The target was a DUF1573 domain-containing protein from Pedobacter: MKNKFIYFALLSLIYYSCKPIRKPILNVNHLVYDFKSIGKQDSVAGEFLIRNSGNDDLIIENIAPSCSCTIIGFEKKAIPPGKSALVKFVYKPVPAYDTGKVLKEIVLQANTEERLYVLKIIGSVY

The starting design was a 64-residue minibinder: DDDLRYILELIRRALRADDEEAFEDALQEYQRYINENGADPDDERVRRQILALILRFNKIFKSQ

This is the structural model for those sequences.
């Protein structure tokens, strides 16, 4: 009787220690959009790939540009593990301020440990 | 950096006053700073505070 309880307890401990931690993970490899070079009168339509490399649903809770960028679409529904969603944007230079090298930021809030991510739009405006 | 901390204070003041125009003016100063100086890792702590306030502003005033 005691030996069977000990084996049951040991198996239960092994079972519990094998449970994975469930969390979304936003993959950071695709958070830069390089438009290379455009003229002052041009605009850029681009996108960022937001990939969930975790094992729980990833939710984009909020997104805001810190620039004259327009967010034209993003996935409001949960992004399942291993899946991706797009953040679509349009950037139009402000001729008085955007000349030469530019760095524009879009801040993204997600249900991850890090919470905040920066999407970067880079390039040159001539 | 002292310039970035000053911009952070402008943003905080604009939020306390519910002054959308002052907030957008402070954002232009932030954008100019970033264009000139880049996203320096040494400034990341202050920059993340600014970015968090940008999200808060967007939620309050843009509702989009």
């Amino acid at each position: 009787m005691k030996n069977k309880f000990i084996y049951f307890a040991l198996l239960s401990l092994i079972y519990y220690s094998c449970k994975p931690i469930r969390k979304p993970i936003l993959n950071v490899n695709h958070l830069v959009y390089d438009f290379k070079s455009i003229g002052k009168q041009d605009s850029v339509a681009g996108e960022f790939l937001i990939r969930n490399s975790g094992n729980d649903d990833l939710i984009i809770e909020n997104i805001a540009p810190s620039c004259s960028c327009t967010i034209i679409g993003f996935e409001k529904k949960a992004i399942p593990p291993g899946k991706s969603a797009l953040v679509k944007f349009v950037y139009k230079p402000v001729p008085a301020y955007d000349t030469g090298k530019v760095l524009k930021e879009i801040v993204l809030q997600a249900n991850t440990e890090e919470r905040l991510y920066v999407l970067k739009i880079i390039g040159s405006v001539y | 950096d002292d310039d970035l901390r000053y911009i952070l204070e402008l943003i905080r003041r604009a939020l306390r006053a519910d002054d959308e125009e002052a907030f957008e003016d402070a954002l232009q100063e932030y954008q100019r700073y970033i264009n000139e100086n880049g996203a320096d890792p040494d400034d990341e702590r202050v920059r993340r505070q600014i970015l968090a306030l940008i999200l808060r502003f967007n939620k309050i005033f843009k509702s989009q």

The site lay across several target strands and their adjoining loops, which the binder met with its second and third helices. On helix 2, Y30 hydrogen-bonded to target E105, while Q31 and I34 rested against target K104 and L103, respectively. On helix 3, L51 and L55 converged on target V107, with L55 extending to target N62 and I63, and I54 lay against target S66. Binder R48 paired with target E114 and bonded to the backbone there and at L116. Binder N58 sat on target A64 and bonded to the backbone of I63.

All structures and outcomes described here were computed, and none was measured.

## Candidate 1: L55K

L55K, in helix 3, was predicted to be severely damaging. The leucine had covered target N62, I63 and V107, and with lysine the binder could not be placed reliably. Burying a charge on this largely nonpolar patch was the likely cost.

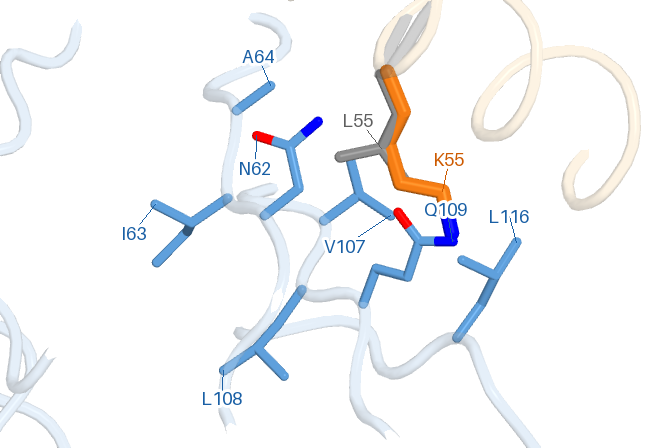
L55K laid onto the parent's pose near target N62, I63 and V107, with the old side chain gray, the new one orange and target residues blue. In every panel, a dashed line is a polar contact in that particular model; only those that persist from model to model count as bonds in the text.

## Candidate 2: Y30E

Computed binding went down with Y30E, in helix 2. The tyrosine had hydrogen-bonded to target E105, whereas glutamate would probably repel that carboxylate. No convincing binding mode emerged.

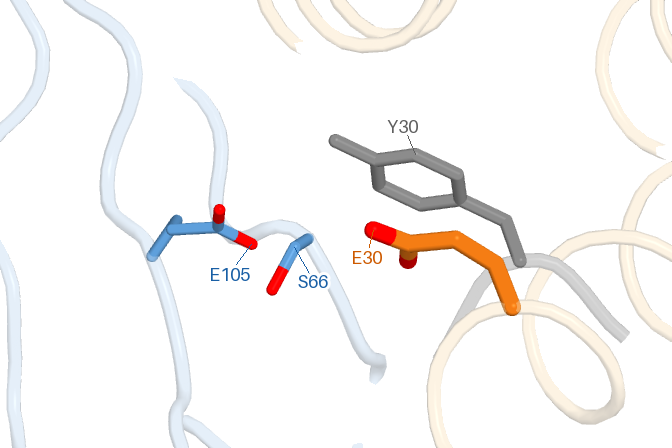
Y30E beside target S66 and E105.

## Candidate 3: F57Y

F57Y was predicted to be neutral. Neither ring made a lasting target contact from this helix 3 position, so the added hydroxyl apparently had nothing to engage. The starting design remained the parent.

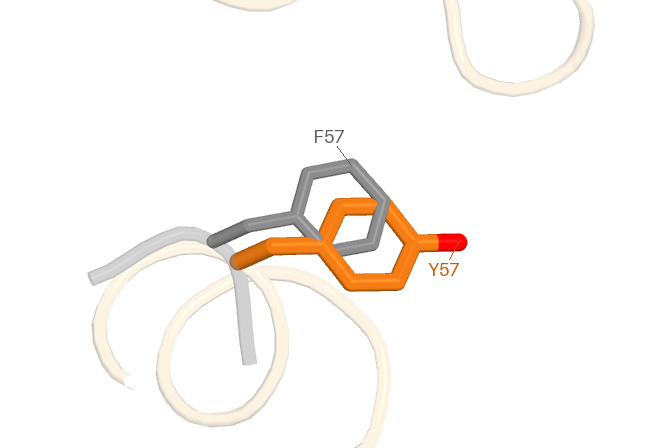
F57Y, with no target residue near enough to draw.

## Candidate 4: L51N

L51N was expected to hurt. Leucine had pressed against target V107 from helix 3, and the asparagine variant had no well-defined docking position. A polar amide was presumably a poor partner for the valine's methyl groups.

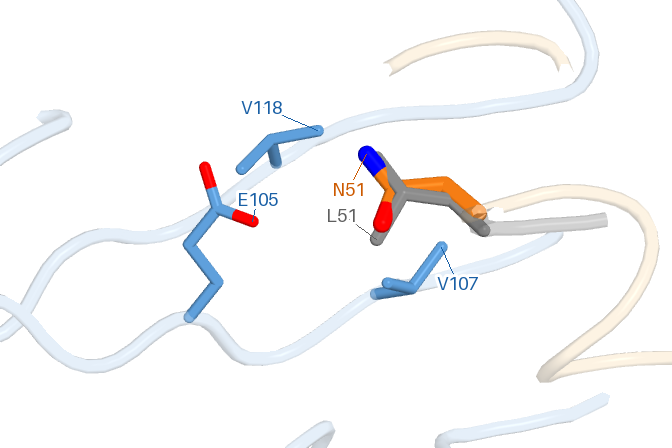
L51N with target E105, V107 and V118.

## Candidate 5: D25R

D25R, in helix 2, was predicted to strengthen binding greatly. Neither aspartate nor arginine touched the target consistently, although binder L51 gained contact with target E105. Reversing the charge may have altered the helix's stability or longer-range electrostatics, but the contacts did not explain so large a gain. This candidate became the parent.

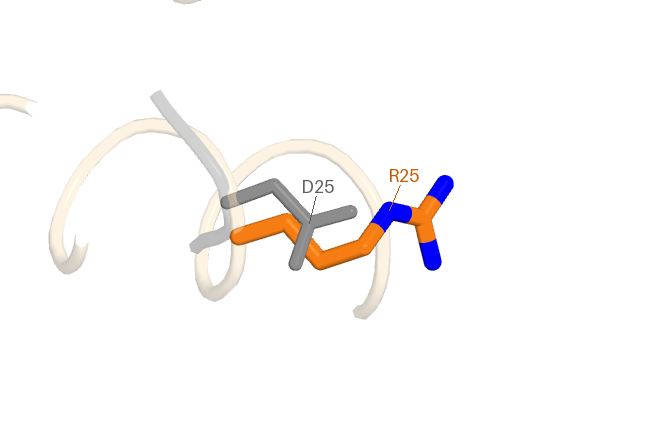
D25R, with no target residue within drawing range.

## Candidate 6: L51H

With L51H, computed binding went down sharply. Leucine had lain against target E105 and V107. Histidine kept both, reached target V118 and hydrogen-bonded to E105, but the binder docked differently. Together with the asparagine result, this suggested that a nonpolar fit mattered more here than an added hydrogen bond.

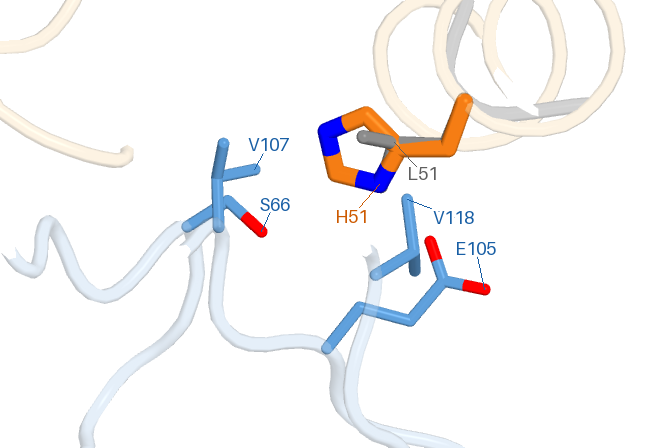
L51H near target E105, V107 and V118, with the old binder laid onto the new pose.

## Candidate 7: L55V

L55V was predicted to weaken binding. Valine still touched target N62 and V107, but lost leucine's reach to I63 and L116 and the backbone hydrogen bond to N62. Binder N58 also let go of the target I63 backbone, while binder K59 picked up target N62 and Q109. Valine was probably too short to fill the patch.

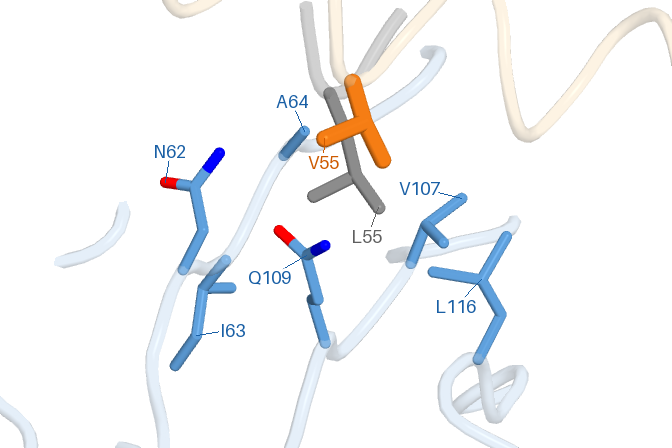
L55V among target N62, I63, V107 and L116.

## Candidate 8: Y30V

Y30V was predicted to be strongly deleterious. Valine could not replace the tyrosine's hydrogen bond to target E105, and the binder's placement became uncertain. Its short, beta-branched side chain may also have suited the helix poorly.

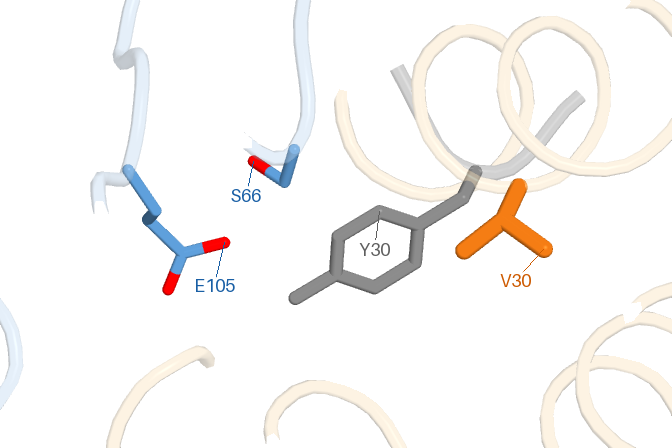
Y30V laid onto the parent's pose beside target S66 and E105.

## Candidate 9: Q31L

Q31L, in helix 2, was expected to hurt badly. In the parent, glutamine hydrogen-bonded to target K104 and to both the side chain and backbone of S66, while leaning on C67 and Y97. Leucine held no stable contact, the binder shifted, and its Q28, R32 and N35 all lost interactions with target Y97. The amide seemed to fix this helix against the target's loops.

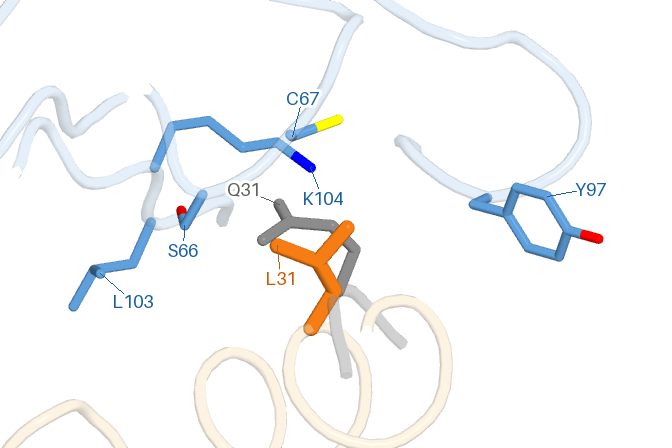
Q31L with target S66, C67, Y97 and K104.

## Candidate 10: Y30K

Computed binding fell steeply with Y30K. Lysine replaced the hydrogen bond to target E105 with a salt bridge, but binder Q31 left target S66 and C67 for new contacts with L103 and K104. Charge complementarity was evidently not enough; the tyrosine may also have kept its neighbour in register.

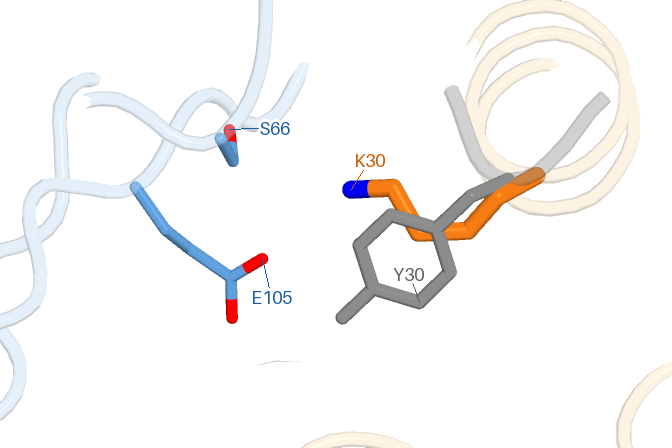
Y30K next to target S66 and E105.

## Candidate 11: R47Q

R47Q, in helix 3, was predicted to be highly damaging. The parent's arginine formed a salt bridge with target E105, which the shorter, uncharged glutamine could not reproduce. That loss may explain why no dependable complex emerged.

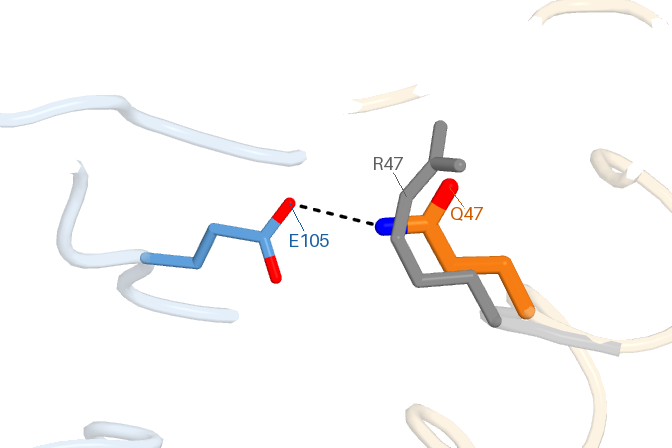
R47Q with target E105.

## Candidate 12: Q28V

Q28V, in helix 2, was predicted to be advantageous. Both side chains lay against target Y97, so the partner was unchanged, but valine perhaps offered the aromatic ring a better nonpolar surface. The substitution joined D25R in the parent.

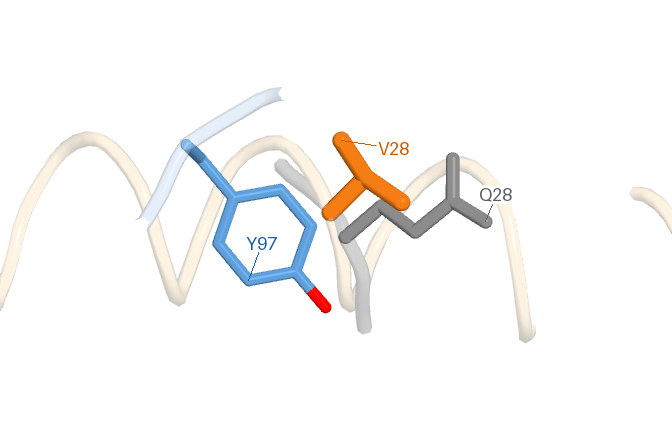
Q28V beside target Y97.

## Candidate 13: N35K

N35K, in helix 2, was predicted to weaken binding. Asparagine had hydrogen-bonded to target D98 and the backbones of Y97 and L103, and touched V102. Lysine bonded instead to the target backbone at T99 and K101, and binder R32 came off target Y97. New contacts from binder L55 to target L108 and binder N58 to target N62 apparently did not repay the loss of the amide's network.

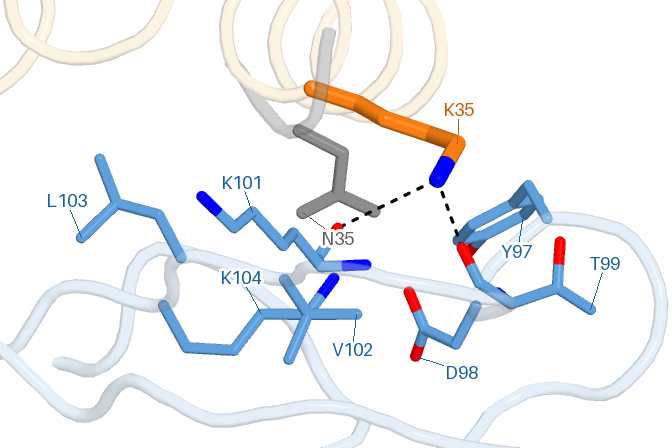
N35K among target Y97, D98, T99, K101 and L103.

## Candidate 14: N58H

Computed binding went up with N58H, in helix 3. Histidine stayed on target A64 but gave up the hydrogen bond to the I63 backbone, while binder A39 gained contact with target K120. A small resettling of the interface may have been responsible, since the local contacts did not account for the gain. N58H was carried forward with D25R and Q28V.

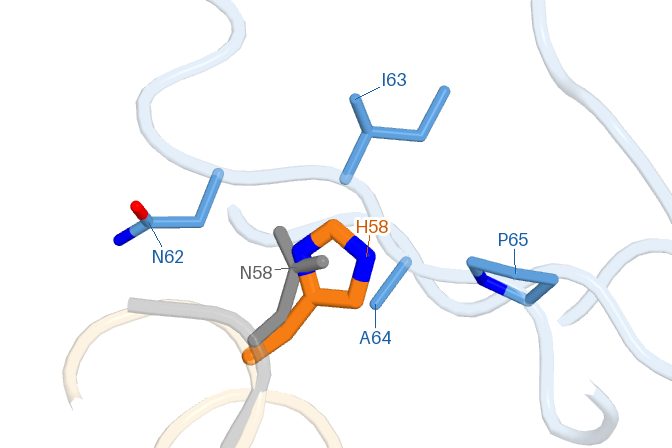
N58H alongside target N62, I63, A64 and P65.

## Candidate 15: R47H

R47H was predicted to be severely deleterious. Arginine only grazed target E105 in this parent, yet with histidine the binder found no clear placement. So faint a contact hardly explained the result, though both replacements at this position hinted that a long, positive side chain mattered near E105.

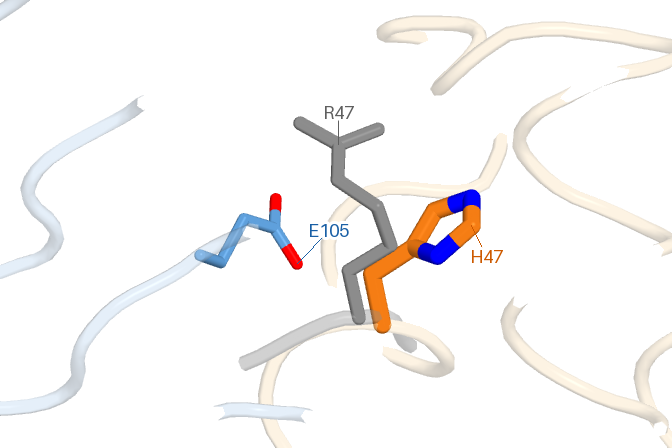
R47H near target E105.

## Candidate 16: L27M

L27M, in helix 2, was predicted to be tolerated, with essentially no change. Methionine, like leucine, merely brushed target S66. Binder R47 formed a salt bridge to target E105 without evident benefit, and the parent was retained.

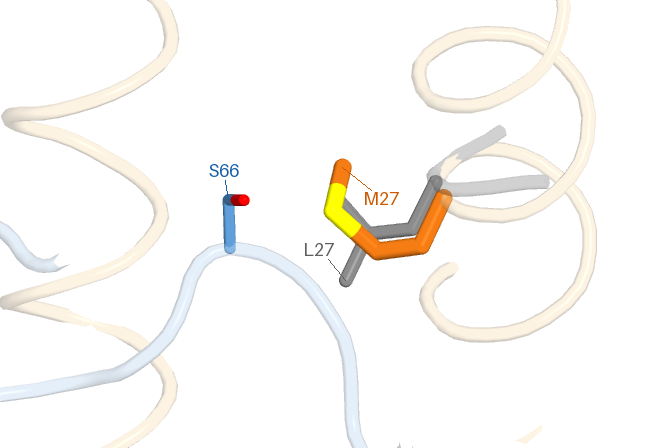
L27M beside target S66.

## Candidate 17: N35Y

N35Y was expected to hurt greatly. Tyrosine leaned on target K101 and made none of asparagine's hydrogen bonds to Y97, D98 and L103. Binder Q31 lost its bonds to target S66 and K104, and binder A39 left target K120, although R47 bridged to target E105. Losing the amide seemed to unsettle the surrounding interface.

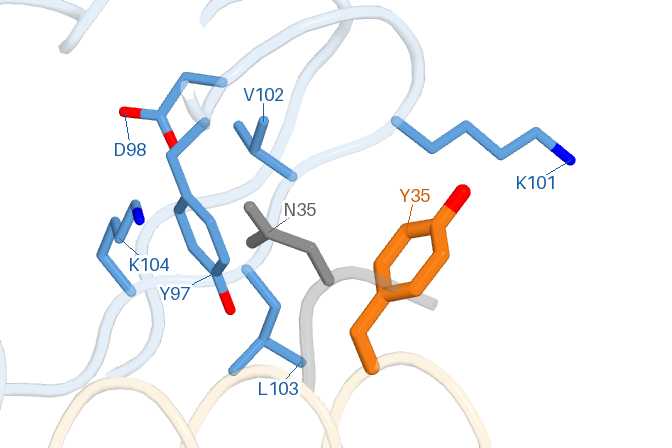
N35Y with target Y97, D98, K101 and L103.

## Candidate 18: A39P

Computed binding went down with A39P, in the loop between helices 2 and 3. Alanine had touched target K120, whereas proline met target L103, and binder R47 gained its salt bridge to target E105. Proline's restricted backbone may have bent the loop unfavorably.

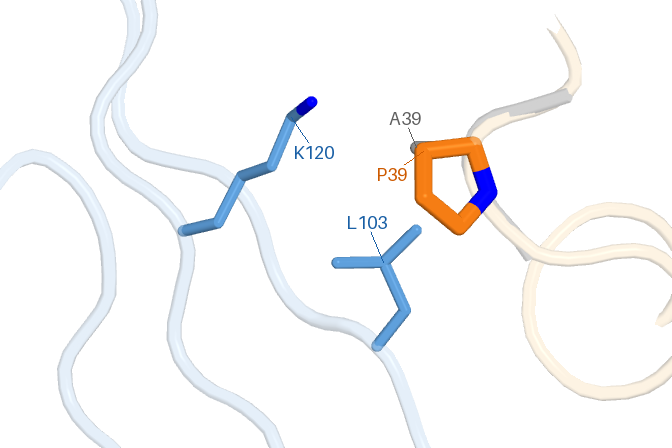
A39P near target L103 and K120.

## Candidate 19: N35V

N35V was predicted to weaken binding severely. Valine nestled against target K101, V102 and L103, but the asparagine's hydrogen bonds were gone. Binder Q31 lost target C67 and Y97, and binder R32 also lost Y97. Added contacts from binder Y30 and R47 to target E105, and from H58 to target P65, did not compensate. As with lysine and tyrosine, the missing amide network was the likely cause.

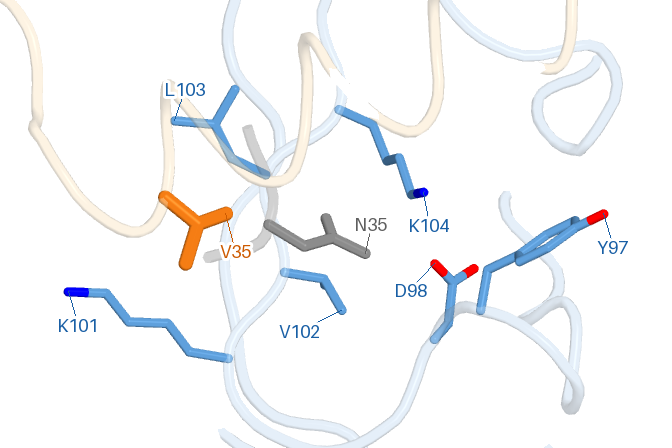
N35V among target Y97, D98, K101, V102 and L103.

## The resulting design and the site's preferences

The best design carried D25R, Q28V and N58H, had a confidently modelled interface, and was predicted to bind far better than the start: DDDLRYILELIRRALRADDEEAFERALVEYQRYINENGADPDDERVRRQILALILRFHKIFKSQ

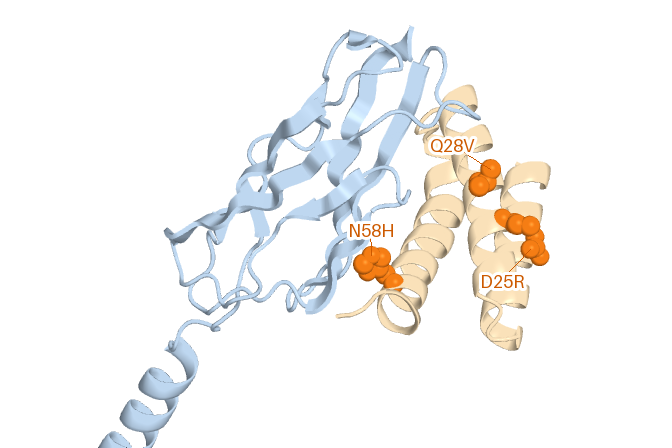
The whole final complex, with the target pale blue, the binder pale orange and side chains that differ from the start as orange spheres.

On helix 2, the predictions favored precisely placed, uncharged hydrogen-bonding groups: Y30 for target E105, Q31 for target S66 and K104, and N35 for target D98 and the backbones of Y97 and L103. Valine was preferred to glutamine at binder position 28, against target Y97.

On helix 3, they favored leucines at 51 and 55 over the patch around target V107, arginine at 47 near target E105, and histidine at 58 on target A64. Binder R32, I34, R48 and I54 also belonged to the interface but were never varied. Arginine was much preferred to aspartate at binder position 25 despite having no steady target partner, while the conservative changes at 27 and 57 made little difference.

The predictions argued against polar or shorter replacements for the leucines at 51 and 55, removing the amides at 31 and 35, replacing R47 with glutamine or histidine, and putting proline at 39. They also disfavored trading Y30 for a small or charged residue, even one that formed a salt bridge with the target.